The target is a bacterial BFN domain-containing protein. Its site combines a polar loop, strands bearing aliphatic and aromatic side chains, and a second loop with helical residues on either side.

Target sequence: MIPVLIAGLAVDTRSQPVVILKPLDDEVGRGRILPIWIGGLEAAAIVAGLNEVSPPRPLTLDLMRDVIQSLDAEVERIEVTRLEEGTFFAEITLDTPGGERVLDARPSDAIGLSLRTGTTIWVAEEVLDRAGIVMEQDVDEEAEVAAFSEFLEHVDPEDFQG

The starting binder is a nanobody: QVQLVESGGGLVQAGGTLKLSCAASGSSINILSMAWYRQAPGKQRELVASINIYDTTDYADSVKGRFTISKDNAENTLYLRMNSLKPEDTAVYYCKALIFRGIRLGTYWGQGTQVTVSS

Computed backbone of the complex, before any changes:
């Protein structure tokens, strides 16, 4: 399992929202991102969570968090666990007085809940391996390294007196 | 620096077949989604077909069963195979793509290719 953050939201070529997940550790992620297509209502819930909006009345995911808390339970883990025939699956693991409970969830809902509970989102390595996109290294990063190396070649040791 | 170039349009008799291509070029591109749109004279541009990186496809009702969208990831090329063409399919066909270029995510359009179906 690899911990990820929400890198952003976009609208695709047919006006469908897509959430972009990115591994927290760039070396573990190897420059990959995970796009997951979601619904419009679910995207709005994620945007609200990202902006940390506290609405005057609880919306569905806020109410869900409140219900979980009212039962003396906590969200222990949120995991994107598998990809089957173009559909991503998530699991929400609750720590309850009666023991651990695992719930099936759409990734969009699980992500929206994570934003309200502060729970880290994890992605199975198999999911990232099968569905992740390697973002190529930024040409600007290579240019910056080359420019820095060229700068060092032209710097006189006397420039550091001082 | 990202360019989308359509090809394969032309004049065809009703009932005929055409295959459109859209080649995406640029350094460090990753294509998340691609689509064909069309615009007939005096009408709004409309979605014809789309495909994403997970091979999920969608088609306008007017073309289902007649048109097939496909892609070649190695060549960064989108195709639209159009069978059983009708005069109503006459339009300029445009390619649209959602692309990461490095870390930058953006939407791009091609210049269009004319398809004319004569009765």
């Amino acid at each position: 399992m690899i911990p990820v953050l929400i890198a952003g939201l976009a609208v695709d070529t047919r006006s469908q929202p897509v959430v972009i997940l990115k591994p927290l550790d760039d070396e573990v992620g190897r420059g990959r991102i995970l796009p997951i297509w979601i619904g419009g209502l679910e995207a709005a819930a994620i945007v609200a969570g990202l902006n940390e909006v506290s609405p005057p009345r609880p919306l569905t995911l806020d109410l869900m968090r409140d219900v979980i808390q009212s039962l003396d339970a906590e969200v222990e883990r949120i995991e994107v666990t598998r990809l089957e025939e173009g559909t991503f699956f998530a699991e929400i693991t609750l720590d309850t007085p009666g023991g651990e409970r695992v719930l099936d969830a759409r990734p969009s809902d699980a992500i929206g809940l994570s934003l309200r509970t502060g729970t880290t989102i994890w992605v199975a390595e198999e999911v990232l391996d099968r569905a992740g996109i390697v973002m190529e290294q930024d040409v600007d990063e290579e240019a910056e390294v080359a420019a820095f190396s060229e700068f060092l070649e032209h710097v006189d040791p006397e420039d550091f007196q001082g | 620096q990202v360019q989308l170039v359509e090809s394969g349009g032309g004049l065809v008799q009703a009932g005929g077949t055409l295959k459109l291509s859209c080649a995406a070029s640029g350094s460090s591109i990753n294509i998340l989604s691609m689509a064909w749109y069309r615009q007939a004279p005096g009408k709004q541009r409309e979605l014809v077909a789309s495909i994403n990186i997970y091979d999920t496809t969608d088609y306008a009702d007017s073309v289902k069963g007649r048109f097939t969208i496909s892609k070649d990831n190695a060549e960064n090329t989108l195709y639209l195979r159009m069978n059983s063409l009708k005069p109503e399919d006459t339009a300029v066909y445009y390619c649209k793509a959602l692309i990461f270029r490095g870390i930058r995510l953006g939407t791009y359009w091609g210049q269009g290719t004319q398809v004319t179906v004569s009765s």

Numbering is sequential along each chain, not by an antibody scheme. All structures and outcomes are computed from modelled interfaces rather than measured.

At the start, the binder's Ser33, Tyr37 and Lys96 gather around target Thr13 in the polar loop, and its Asp58 forms a salt bridge with target Arg14. CDR2 covers target Trp37, CDR1 meets the second loop, and CDR3 lies against the strands. Each design makes substitutions in the best design so far.

Phe100→Gln, in CDR3, scores far below the starting design. The phenylalanine rests against target Ile20, Ile33 and Met135, whereas the glutamine variant cannot be placed reliably. A polar amide is probably a poor replacement for a ring on this hydrophobic patch.

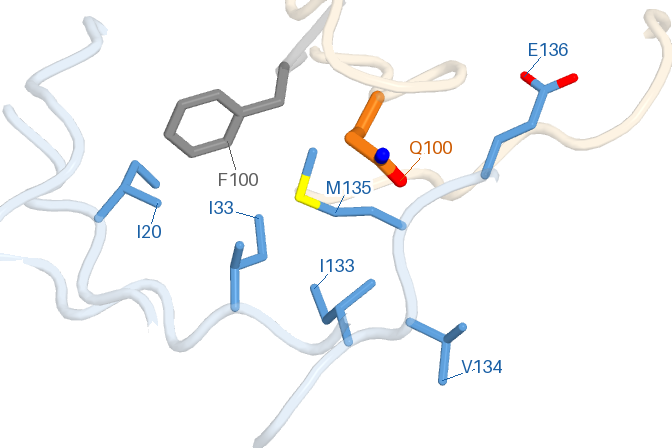
Phe100→Gln near target Ile20, Ile33 and Met135, with the old side chain gray, the new one orange and target residues blue. These views use one predicted model apiece and draw its polar contacts as dashes; a bond that most other predictions lack is treated as absent in the text.

Asn30→Trp/Ala97→Met ranks worse. In CDR1, Trp30 keeps the asparagine's contact with target Ile133 and its hydrogen bond to the Val134 backbone, and adds packing on Val134. In CDR3, Met97 only grazes target Thr13, as alanine does. These contacts do not explain the decline.

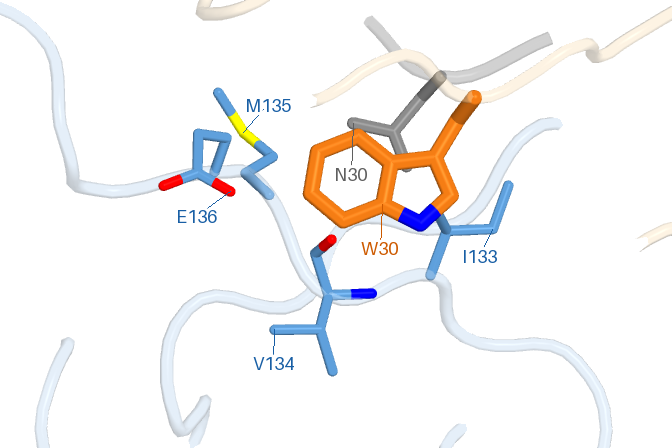
Asn30→Trp beside target Ile133, Val134, Met135 and Glu136.

Ser50→Leu, in CDR2, is predicted to impair binding severely. The serine sits at the edge of contact with target Thr13 and Arg14, and with leucine no dependable complex emerges. A branched, nonpolar side chain may be ill suited to the space beside this polar loop.

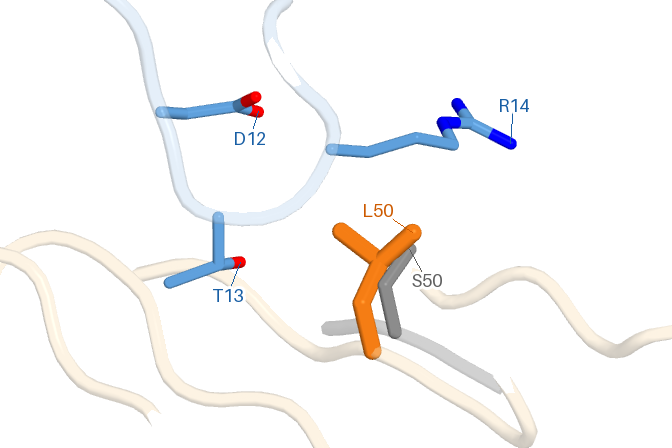
Ser50→Leu beside target Asp12, Thr13 and Arg14.

With Ser33→Asp/Tyr54→Pro, predicted affinity is much lower, and the binder's placement is uncertain. Ser33 in CDR1 hydrogen-bonds to target Thr13. Tyr54 in CDR2 lies against target Trp37, Phe88 and Ala131 and bonds to the backbone of Pro35 and Ala131. Proline has neither that reach nor a hydrogen-bond donor, though the pairing leaves the cause open.

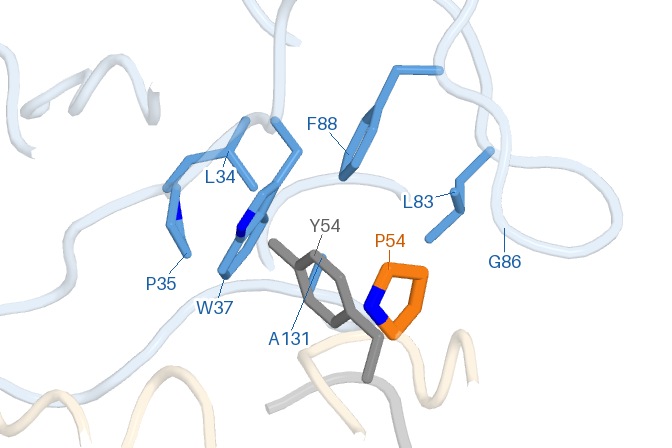
Tyr54→Pro among target Pro35, Trp37, Phe88 and Ala131.

Ala35→Glu/Ser50→Lys ranks far worse and yields no convincing bound arrangement. Both original residues are small and only brush the target loop at Thr13. Long, charged replacements in CDR1 and CDR2 may crowd that loop.

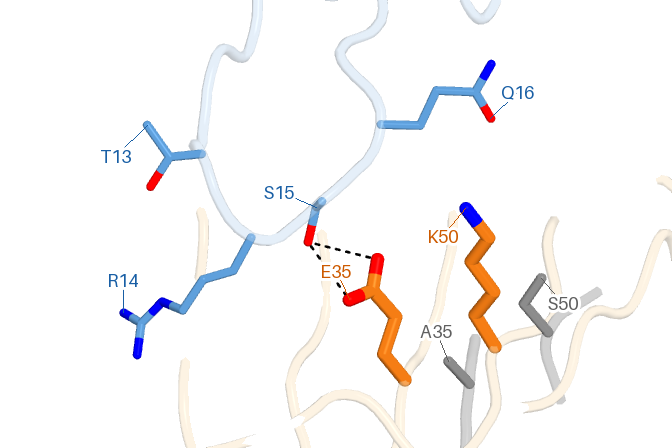
Ala35→Glu/Ser50→Lys beside target Thr13, Arg14, Ser15 and Gln16.

Ser28→Gln/Asn30→Thr, both in CDR1, scores above the starting design and is carried forward. Ser28 hydrogen-bonds to target Glu136; the longer glutamine lies along Glu136 and Gln137 and bonds to the Asp138 backbone. Thr30 gives up the asparagine's packing on target Ile133 and its bond to Val134. Elsewhere, binder Leu47 and Asp58 settle against target Arg14. The glutamine's reach may help, but neither substitution is tested alone.

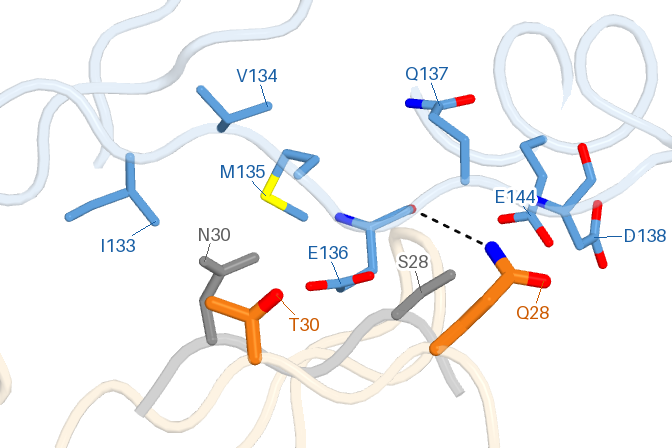
Ser28→Gln/Asn30→Thr along the target loop from Ile133 to Asp138.

Ile53→Val, in CDR2, is predicted to improve binding and is kept. Valine, one carbon smaller, touches the same target residues, Trp37 and Ile133, while binder Ala35 and Leu47 lose their packing on the polar loop. The compact side chain may fit more easily, although the contacts show no clear reason for the gain.

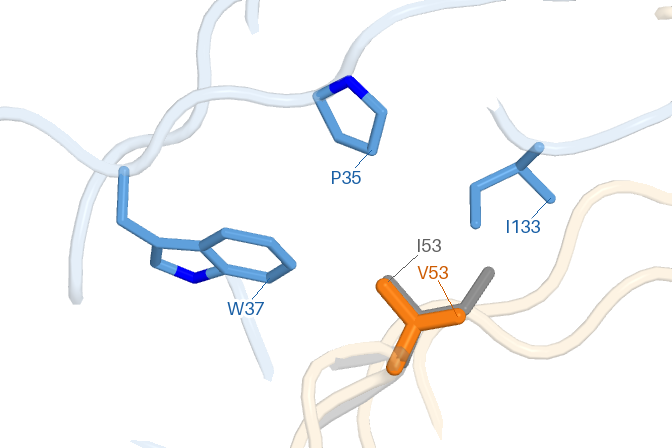
Ile53→Val near target Pro35, Trp37 and Ile133.

Thr30→Asp/Tyr54→Phe scores far below the best design so far, with no trustworthy pose. Phenylalanine retains the ring but lacks the hydroxyl that can bond to the target backbone at Pro35 and Ala131. Aspartate replaces a lightly touching threonine with a negative charge near target Glu136. Either could be responsible.

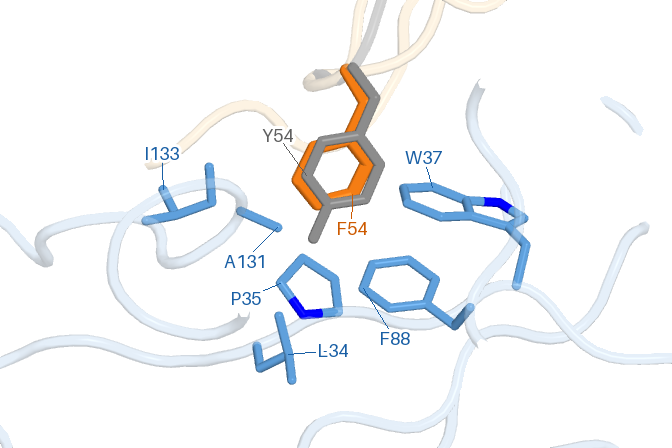
Tyr54→Phe, laid onto the earlier design's pose, near target Pro35, Trp37, Phe88 and Ala131.

Val53→Met lowers predicted affinity. Methionine keeps the contacts with target Trp37 and Ile133 and extends to Pro35, while binder Thr30 and Leu32 gain packing on target Ile133 and Pro35, respectively. The added contact does not pay, perhaps because a short, rigid side chain fits here better than a long, flexible one.

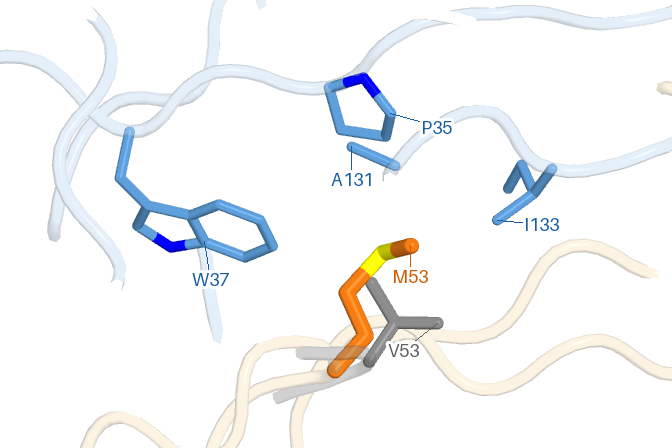
Val53→Met near target Pro35, Trp37, Ala131 and Ile133.

Asn52→Leu, in CDR2, ranks worse. Both side chains lean on target Trp37, and binder Leu47 regains contact with target Arg14. The contacts leave the loss unexplained, but a more hydrophobic neighbour for the tryptophan is evidently not always favored.

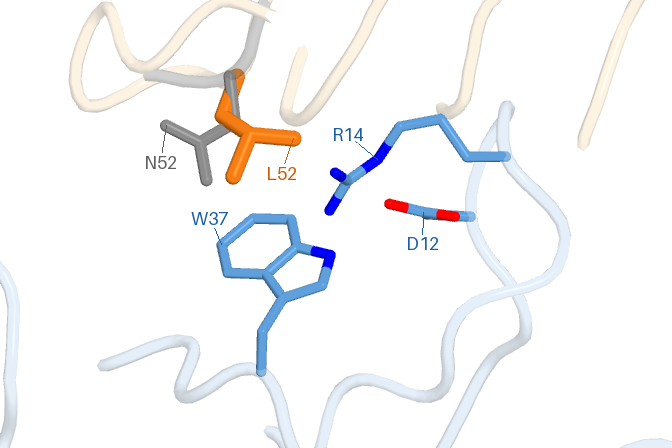
Asn52→Leu near target Asp12, Arg14 and Trp37.

With Ser33→Asp/Ser50→Asn, predicted affinity is higher, and both substitutions are carried forward. Asp33 keeps the serine's hydrogen bond to target Thr13 and also bonds to its backbone, despite lying near the like charge of target Asp12. Where Ser50 simply rests on target Arg14, Asn50 adds hydrogen bonds to Thr13 and Arg14. Binder Ala35, Leu47 and Lys96 also gain contacts with this loop, so a fuller polar network plausibly outweighs the repulsion. The result also points toward proline as the problem in Ser33→Asp/Tyr54→Pro, unless Asp33 depends on the changes made since.

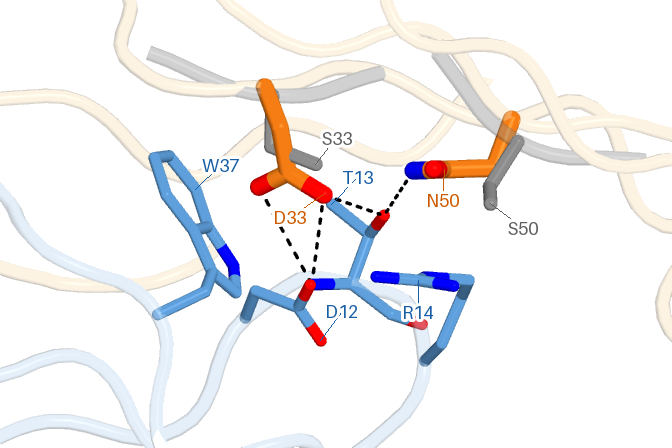
Ser33→Asp/Ser50→Asn beside target Asp12, Thr13 and Arg14.

Ala35→Asn/Arg104→Leu ranks far worse than this new best design. Asn35 replaces alanine's packing on target Thr13 with hydrogen bonds, and CDR3 position 104 has no consistent target contact before or after. However, binder Thr30 loses a bond to the target's Glu136 backbone, and binder Phe100 and Ile103 lose contact with Phe148 and Glu144 in the target helix. Either substitution might shift the binder enough to cost more than the new bonds return.

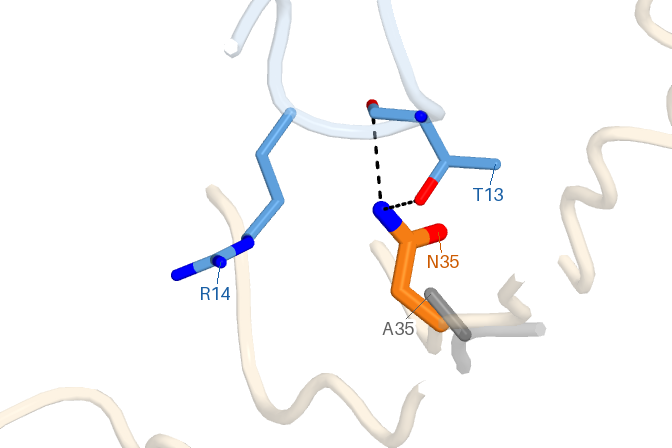
Ala35→Asn beside target Thr13 and Arg14.

Tyr54→Trp/Phe100→His is predicted to impair binding greatly. Trp54 keeps the tyrosine's packing and its bond to target Ala131, but not the bond to the Pro35 backbone. His100 holds on to target Met135 while losing Ile20, Ile33 and Phe148. Binder Val53 and Ile103 also come away from target Trp37 and Glu144. Keeping both positions aromatic seems insufficient when shape and polarity change.

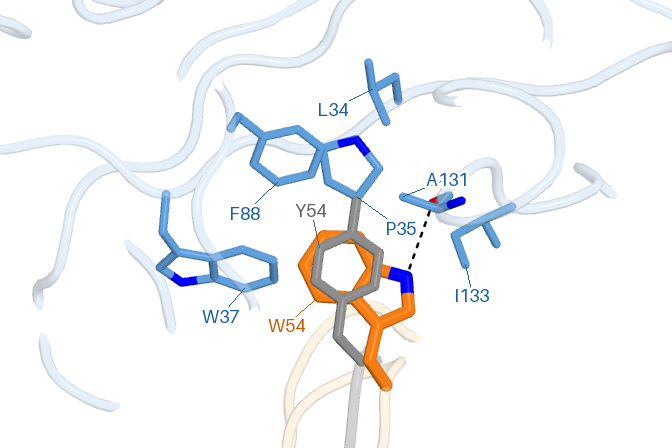
Tyr54→Trp among target Pro35, Trp37, Phe88 and Ala131.

Leu32→Gln/Ala35→Asp, both in CDR1, scores far below the best design so far and leaves the binding mode unresolved. Leu32 skims target Ile20, Ile33, Pro35 and Trp37, and binder Ala35 sits against target Thr13. An amide beside the hydrophobic surface, or a charge in alanine's small space, could lose contact with water without finding a suitable partner.

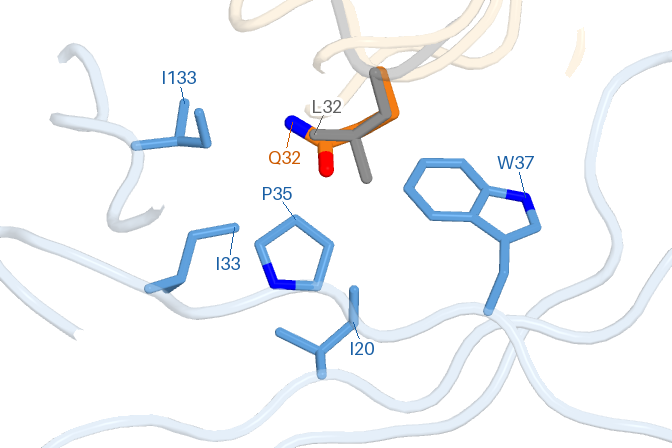
Leu32→Gln, laid onto the earlier design's pose, near target Ile20, Ile33, Pro35 and Trp37.

For Thr30→Gln/Val53→Tyr, predicted affinity is lower. Gln30 trades the backbone bond at target Glu136 for packing on Ile133. Tyr53 retains target Trp37 and Ile133 and bonds to the Gly132 backbone, but binder Ala35 and Leu105 lose contact with target Thr13 and Ala10. This fits a preference for a small residue at 53, without isolating it.

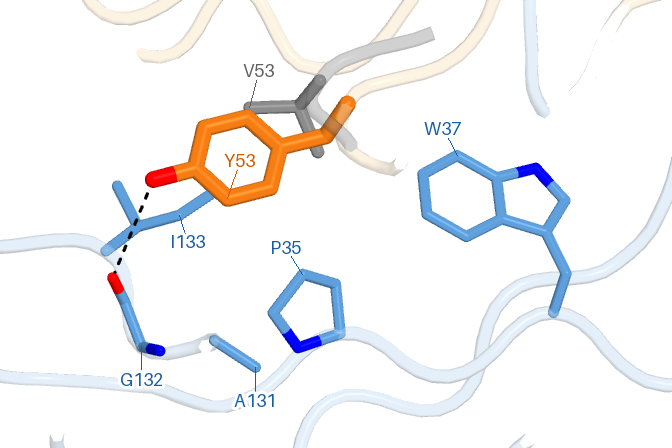
Val53→Tyr near target Trp37, Gly132 and Ile133.

Tyr54→Lys/Phe100→Val ranks far worse. Lys54 leaves target Pro35, Trp37 and Phe88, lying instead on Ala131 and Ile133 and bonding to the Arg130 backbone. Val100 reaches only Met135 of the target's hydrophobic patch. Binder Asn52 and Val53 lose target Trp37, while Leu105 and Thr107 find new contacts along target Gly8 to Val11. Without the two rings, the binder appears to shift across the site.

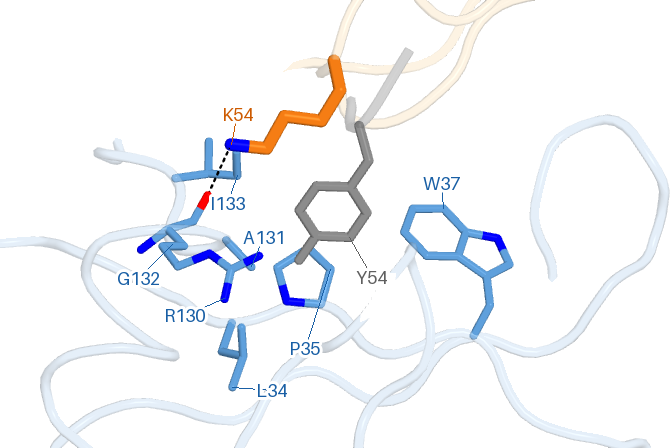
Tyr54→Lys near target Trp37, Arg130, Ala131 and Ile133.

Leu32→Ile/Asp33→Gln sharply lowers predicted affinity, and the complex cannot be modelled with confidence. The longer glutamine may disrupt the aspartate's hydrogen bonds to target Thr13, while isoleucine's branch near the backbone could reshape CDR1 where leucine skims the strands. Their effects cannot be separated.

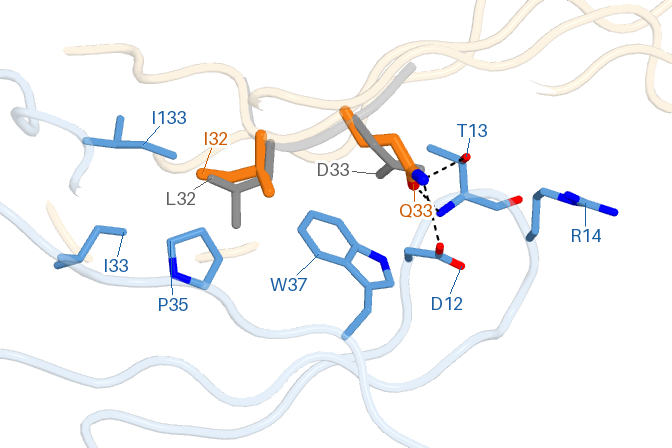
Leu32→Ile/Asp33→Gln near target Asp12, Thr13, Pro35 and Trp37.

The best design overall carries Ser28→Gln/Asn30→Thr/Ser33→Asp/Ser50→Asn/Ile53→Val. It ranks far better than the start, and its interface is predicted with confidence.

Final sequence: QVQLVESGGGLVQAGGTLKLSCAASGSQITILDMAWYRQAPGKQRELVANINVYDTTDYADSVKGRFTISKDNAENTLYLRMNSLKPEDTAVYYCKALIFRGIRLGTYWGQGTQVTVSS

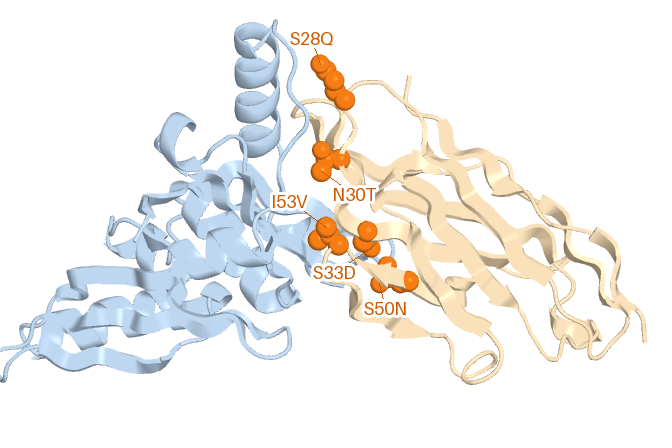
The whole final complex, with the target pale blue, the binder pale orange and side chains that differ from the start as orange spheres.

Around target Thr13 and Arg14, the predictions favor short hydrogen-bonding side chains: binder Asp33 and Asn50 together, with a small Ala35 and support from Tyr37, Leu47, Asp58 and Lys96. Along target Glu136 to Asp138, they favor the neutral, polar pair Gln28 and Thr30, which in the final model bond to the backbone of Gln137 and Glu136, respectively.

On the hydrophobic surfaces, they favor binder Tyr54, which combines ring packing with backbone hydrogen bonds, and a compact Val53 with Asn52 against target Trp37. Binder Phe100 supplies a nonpolar ring spanning target Ile20, Ile33, Met135 and Phe148, flanked by binder Ile103 on the helix and Leu105 on the strands.

Single substitutions argue against leucine at binder positions 50 and 52, methionine at 53 and glutamine at 100. Paired ones argue, less directly, against replacing Tyr54 or Leu32 and against enlarging Ala35. Added contacts alone are a poor guide, since several designs gain them and still have lower predicted affinity.